Engineer: The target is a DUF169 domain-containing protein from Methanobacteriaceae.

Target sequence: MINITKFPEYSQIIKEKLNLETSPVAVKLFQNEEDAKKYLKKTEKQTMHCKSIIEAGHGKSGYGTKNEIGCKFGAMDLGLTPMSEELLTGNNFNNMNVTSSVSSGKHLIDQVPKMPHEIEAIGYAPLECAEYMPDVVIIVGQPRQIFDLIRANTHLLGDMIHSDFGGTQSFCGDITVKPYLTKKPSISFGCMGSHMAAGFKPDNIVMGIPTEIIDTIVESLNIVTQPPKR

Starting nanobody, numbered sequentially: QVQLVESGGGLVQAGGSLRLSCAASGFTNSDYSTAWYRQAPGKEREWVAAILRGNFLIKYADSVKGRFTISRDNAKNTVYLQMNSLKPEDTAVYYCYVWNRSSYWGQGTQVTVSA

Here is the predicted structure of the unmutated complex.
């Protein structure tokens, strides 16, 4: 049973052990906007899911609806907006030169993780500030920093992380939806939108951790970051 | 290979009931999150109901809440949508959907509700 009163401690451990300058981010897919209002204030319009996560790592809490989150692929993946035939055909990827053909665009978008149900809002807060139970804890860092989280994940059960890399719909599909659906962590290098518009640094990567395993990750992180026994 | 096959659609009078089935095969794990969507002519696909892995969340669109019930039989690897008190507005092709490393849609089953 995950205890949110431990989250300030978990955030401190993660930040210290990984030498992070930013906080882990507590992300929740709210079924109803009214539930988000209990904990968070609405963010400004013309934001993005990835931008909201990056800003939350710097201390900015808030929630967004379909009215605030402007990335239309991201909004679809997250269940904020309906699945759109326009977006699902592969034509957009072909027209944007992401893929060389409509059929390869279709193949790519089919592989993007997508919510099987609608939601009304998404909440963002630094982990140490979250007063709600997140669905995913998201950590941004340099590869060497995320490497230690990979080691922590492997430590208890020997699980390898299975991530797919299409270079598109990263923070929304790969990092939020996939861990939510699979209950397994995922990593990504971002997408063009996150790099160009959300301030995702070119030397960083991102990891999504389903909340259900955060206790285990933190416990194992303490172990794998210690010097080896003699 | 992964397949989703819907069945149970048909023609029914308003106020009637139908039970849709989504039979899944080819998945390596039988515990997947499954959703029902529907599409009327000229409209985008509309989410109807979802049952997430382990039944940790069961949710309905407002338009069907109280009339439709989603359920799962893990032994048969099948998800059901019980549709009661059907209205002409429920007329659509109904699709089941799973995302598991890729998107899988069934072929669809037609539901037609006459006045």
């Amino acid at each position: 049973m995950i205890n949110i009163t431990k989250f300030p401690e978990y955030s401190q451990i993660i930040k210290e052990k990984l030498n992070l300058e930013t906080s882990p981010v507590a992300v929740k897919l709210f079924q109803n906007e009214e539930d988000a209002k209990k904990y968070l204030k609405k963010t400004e319009k013309q934001t993005m899911h990835c931008k909201s996560i990056i800003e939350a790592g710097h201390g900015k809490s808030g929630y967004g609806t379909k009215n605030e989150i402007g990335c239309k692929f991201g909004a679809m993946d997250l269940g904020l907006t309906p699945m759109s035939e326009e977006l699902l055909t592969g034509n957009n990827f072909n027209n944007m030169n992401v893929t060389s053909s409509v059929s390869s665009g279709k193949h790519l978008i089919d592989q993007v993780p997508k919510m099987p149900h609608e939601i009304e809002a998404i909440g963002y807060a630094p982990l140490e500030c979250a007063e709600y139970m997140p669905d995913v804890v998201i950590i941004v860092g340099q590869p060497r920093q995320i490497f230690d989280l990979i080691r922590a994940n492997t430590h208890l059960l020997g699980d390898m992380i299975h991530s797919d890399f299409g270079g598109t719909q990263s923070f929304c599909g790969d990092i939020t939806v996939k861990p939510y659906l699979t209950k397994k962590p995922s990593i990504s290098f971002g997408c063009m939108g996150s790099h160009m518009a959300a301030g995702f640094k070119p030397d960083n990567i991102v990891m999504g951790i389903p909340t259900e395993i955060i206790d285990t990750i933190v416990e194992s992180l303490n172990i794998v970051t210690q010097p080896p026994k003699r | 290979q992964v397949q989703l096959v819907e069945s149970g659609g048909g023609l029914v009078q308003a106020g009637g009931s139908l039970r849709l089935s989504c039979a899944a095969s080819g998945f390596t794990n039988s515990d997947y999150s499954t959703a029902w969507y529907r599409q009327a002519p000229g409209k985008e696909r509309e989410w109807v109901a979802a049952i997430l892995r382990g039944n940790f969340l069961i949710k309905y669109a407002d338009s069907v809440k109280g009339r439709f019930t989603i359920s799962r039989d893990n032994a048969k690897n099948t998800v059901y949508l019980q549709m009661n008190s059907l209205k002409p507005e429920d007329t659509a092709v109904y699709y089941c959907y799973v995302w598991n490393r890729s998107s899988y849609w069934g072929q669809g089953t037609q539901v037609t509700v006459s006045a």

Analyst: All structures and outcomes here are model predictions, not measurements.

Engineer: In the nanobody, S33 in CDR1 grazes target P116 and L181, and F56 in CDR2 rests against target K183. Where does S33D/F56G stand relative to the start?

Analyst: Far behind in predicted binding, with no reliable pose. Aspartate may fit poorly beside those nonpolar residues, or the lost ring may matter.

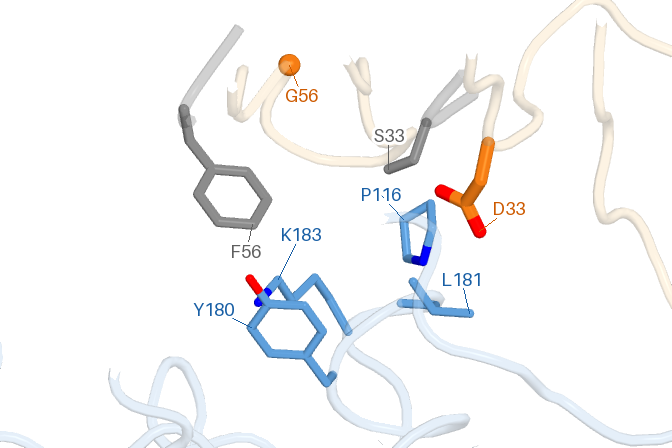
S33D/F56G near target P116, L181 and K183, with old side chains gray, new ones orange and target residues blue. The close-ups each come from a single predicted structure, whose polar contacts are dashed; the description keeps to bonds found in a majority of the models.

Engineer: G54 and I58, both in CDR2, make no lasting target contact. Does G54A/I58T improve or worsen binding?

Analyst: It improves predicted binding and becomes the template. A54 now meets target K183, while T58 gains no contact. The added methyl may suit the lysine's hydrocarbon stem, though either mutation could be responsible.

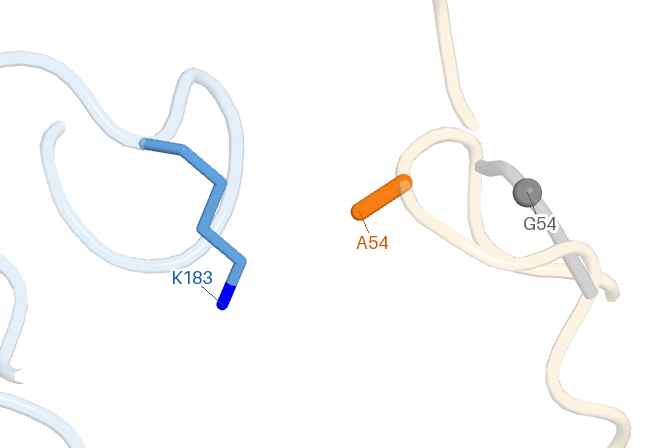
G54A beside target K183.

Engineer: In CDR3, S102 brushes target D110 and Q111. S103 lies against D110 and hydrogen-bonds to its backbone and to target K114. Is S102F/S103L a poorer binder than the template?

Analyst: Yes, predicted to be far poorer, and it cannot be placed confidently. Two bulky hydrophobic groups probably suit this polar patch badly, and leucine lacks serine's hydroxyl.

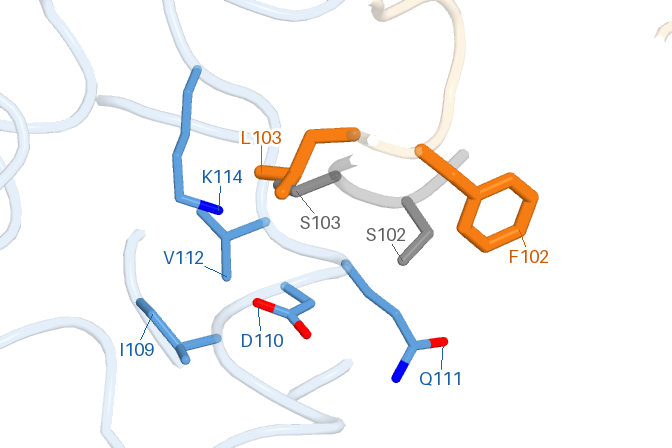
S102F/S103L near target D110, Q111 and K114.

Engineer: S33 now sits against target P116, and R53 in CDR2 hydrogen-bonds to the backbone of target T182. Is S33D/R53W a stronger binder?

Analyst: No, it is modelled as much weaker, without a dependable pose. Both designs containing D33 fare badly, suggesting that charge is unwelcome beside the proline, though neither isolates it.

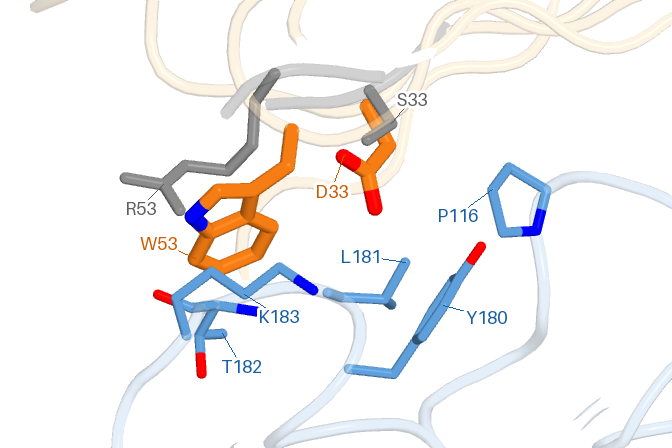
S33D/R53W near target P116, L181 and T182.

Engineer: N29 in CDR1 has no regular target contact. Where does N29D/R53W stand, again replacing the arginine bonded to target T182?

Analyst: Far behind the template in the predictions. Neither new residue holds a contact. Binder S102 gains a hydrogen bond to target D110's backbone, but binder E44 loses its bond to target E85, and binder W99 loses target K178. Giving up R53's bond for nothing may contribute.

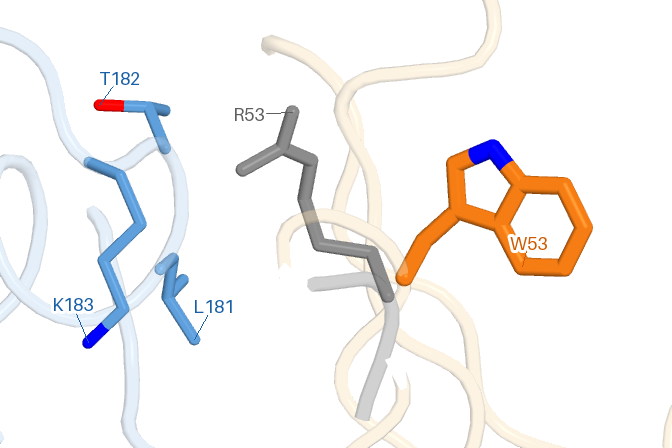
R53W near target L181, T182 and K183.

Engineer: A54 touches target K183, and S102 skims target D110 and Q111. Does A54K/S102A help or hurt?

Analyst: It hurts predicted binding greatly, leaving the pose uncertain. A lysine beside target K183 could bring crowding and charge repulsion, although S102 also loses its hydroxyl.

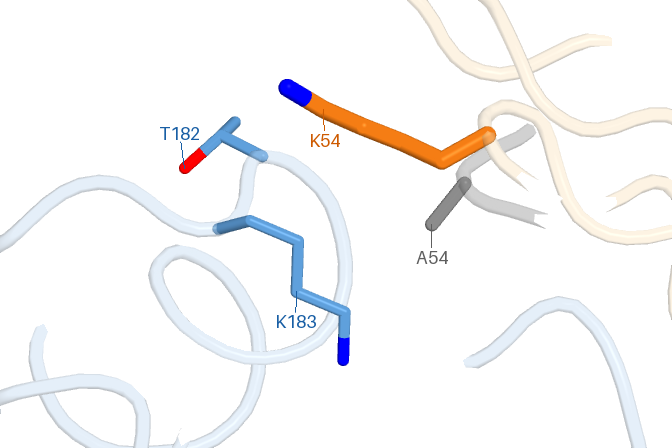
A54K near target T182 and K183.

Engineer: L52 in CDR2 leans on target H117, and A54 on target K183. Is L52N/A54Q a poorer binder?

Analyst: Yes, much poorer by prediction, with no convincing placement. Polar amides replace two nonpolar contacts, and glutamine may be too long for position 54.

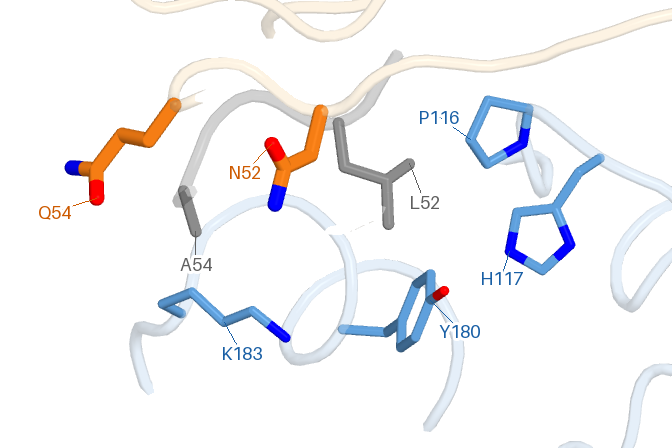
L52N/A54Q near target H117 and K183.

Engineer: R53 bonds to target T182's backbone, while S102 only fringes target D110 and Q111. Is R53K/S102R stronger?

Analyst: No, it is expected to be far weaker, and its pose is unresolved. Lysine keeps the charge but may not reproduce arginine's bond, and R102 may crowd CDR3's contact with the target.

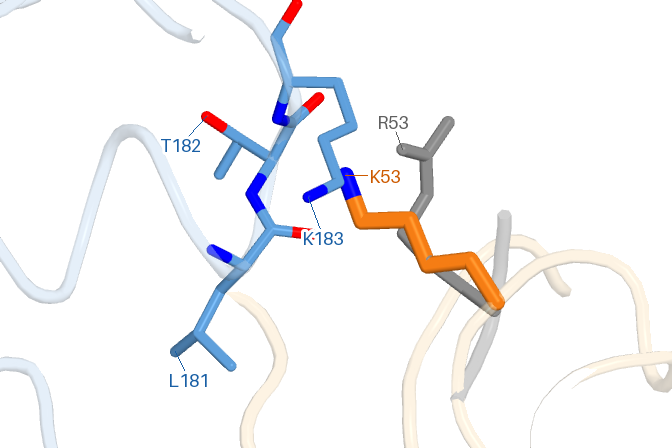
R53K near target L181, T182 and K183.

Engineer: Where does A54M/S103R stand? It alters the alanine against target K183 and the serine bonded to target D110 and K114.

Analyst: Far behind, the model suggests, with no trustworthy pose. Arginine could in principle pair with D110, but it also brings positive charge near K114. Both replacements may simply be too large.

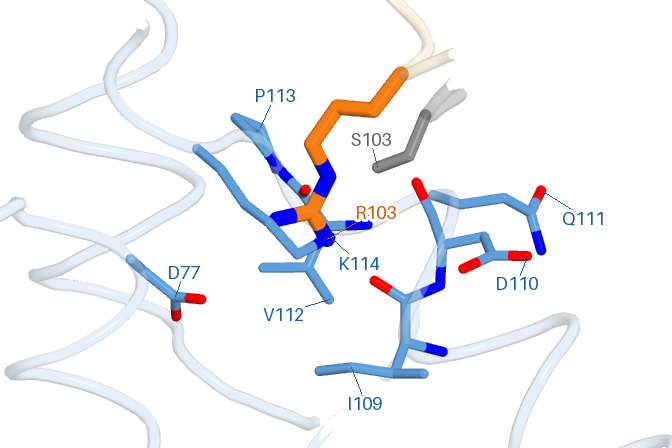
S103R near target D110 and K114.

Engineer: R53 still bonds to target T182, while F56 has no stable contact in this template. Does R53W/F56G improve or worsen binding?

Analyst: It improves predicted binding and becomes the template. W53 hydrogen-bonds to target L181's backbone and lies against target T182 and K183, while G56 makes no contact. Both mutations appeared earlier in much weaker designs, so context matters. Removing F56 may let the loop seat the tryptophan, or the accompanying aspartates may have caused the earlier losses.

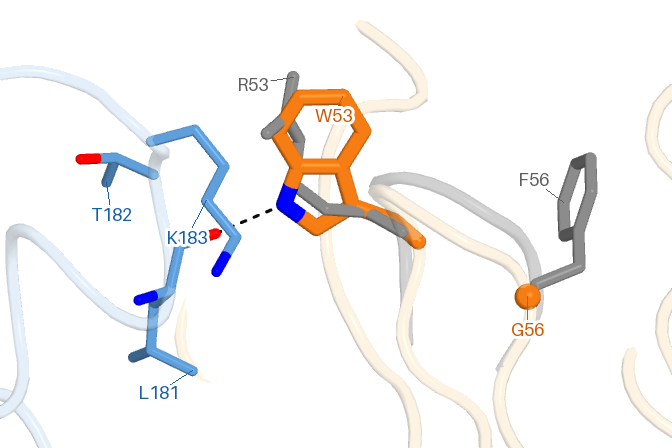
R53W/F56G near target L181, T182 and K183.

Engineer: A54 still meets target K183, and Y97 at the base of CDR3 contacts target M83. Is A54M/Y97F a poorer binder?

Analyst: Yes, computed to be far poorer, without a credible pose. Phenylalanine keeps the ring, so methionine's bulk is a plausible cause, consistent with every larger residue tried in place of A54. The missing tyrosine hydroxyl could also count.

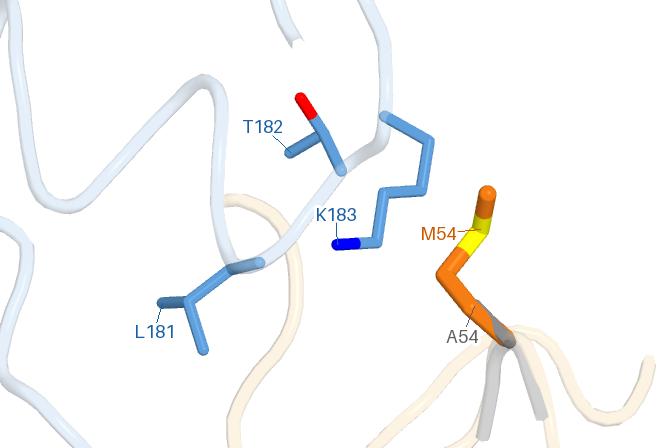
A54M near target L181, T182 and K183.

Engineer: S30 in CDR1 and L57 in CDR2 lack persistent target contacts. Is S30N/L57A stronger?

Analyst: Yes, predicted to be stronger, and it becomes the template. Neither new residue engages the target, and binder W105 loses its contact with target M83. The contacts do not explain the gain.

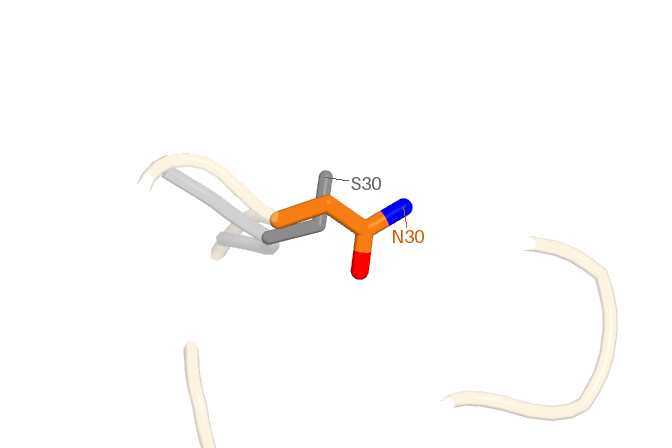
S30N, with no target residue close enough to draw.

Engineer: Y97 rests on target M83, and S103 bonds to target D110 and K114. Where does Y97F/S103L stand?

Analyst: Far behind in modelled binding, with no assured placement. Both mutations remove a hydroxyl. Only S103 has identified hydrogen bonds to the target, making it the likelier cause.

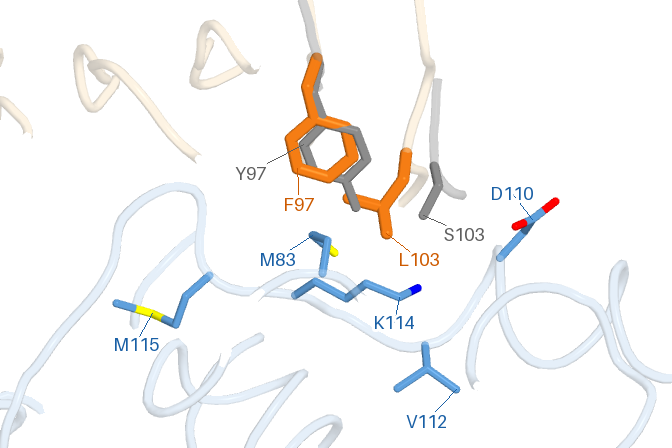
Y97F/S103L near target M83, D110 and K114.

Engineer: R101 in CDR3 forms a salt bridge with target D164, and S103 retains its bonds to target D110 and K114. Does R101Y/S103G help or hurt?

Analyst: It sharply worsens predicted binding, and no firm pose emerges. Tyrosine cannot make the salt bridge, and glycine may loosen the backbone pairing with D110. Shrinking S103 fares badly too, though again alongside another mutation.

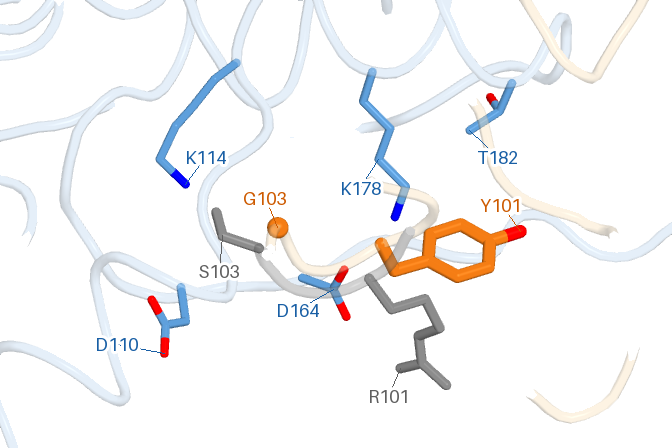
R101Y/S103G near target D110, K114 and D164.

Engineer: Which design comes out best overall?

Analyst: The one carrying S30N/R53W/G54A/F56G/L57A/I58T. It is predicted to bind far better than the start, with a confidently modelled interface.

Final sequence: QVQLVESGGGLVQAGGSLRLSCAASGFTNNDYSTAWYRQAPGKEREWVAAILWANGATKYADSVKGRFTISRDNAKNTVYLQMNSLKPEDTAVYYCYVWNRSSYWGQGTQVTVSA

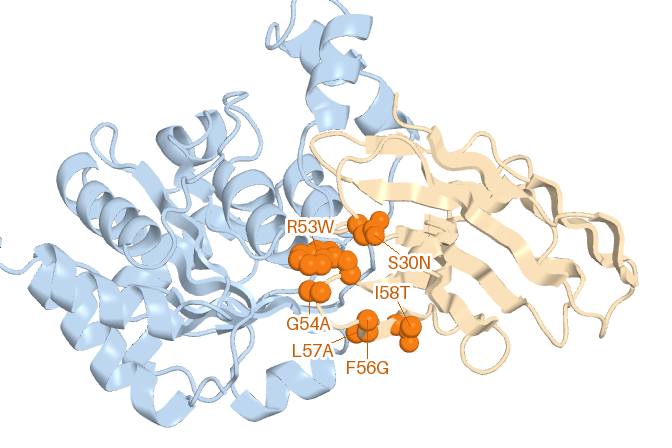
The final complex, with the target pale blue, the binder pale orange and side chains differing from the start as orange spheres.

Engineer: What does this target want from a binder?

Analyst: The predictions favor keeping CDR3's contacts: aromatic W99 against target Q111 to P113, K178 and L181, positive R101 opposite target D164, and small, polar S103 at target D110 and K114.

Binder tyrosines Y37 and Y97 cover target M83, R45 pairs with target E85, and K59 hydrogen-bonds to target Q31. Small, uncharged S33, A35 and A50 meet target P116, with W47 spanning target P116 to E118.

In CDR2, the predictions favor tryptophan at 53, accompanied by glycine at 56, and alanine at 54, engaging target L181 to K183. They disfavor designs with aspartate at 33, long side chains at 54, phenylalanine at 97, or replacements at 101 to 103. Every mutation came in a pair, so these individual preferences remain inferences.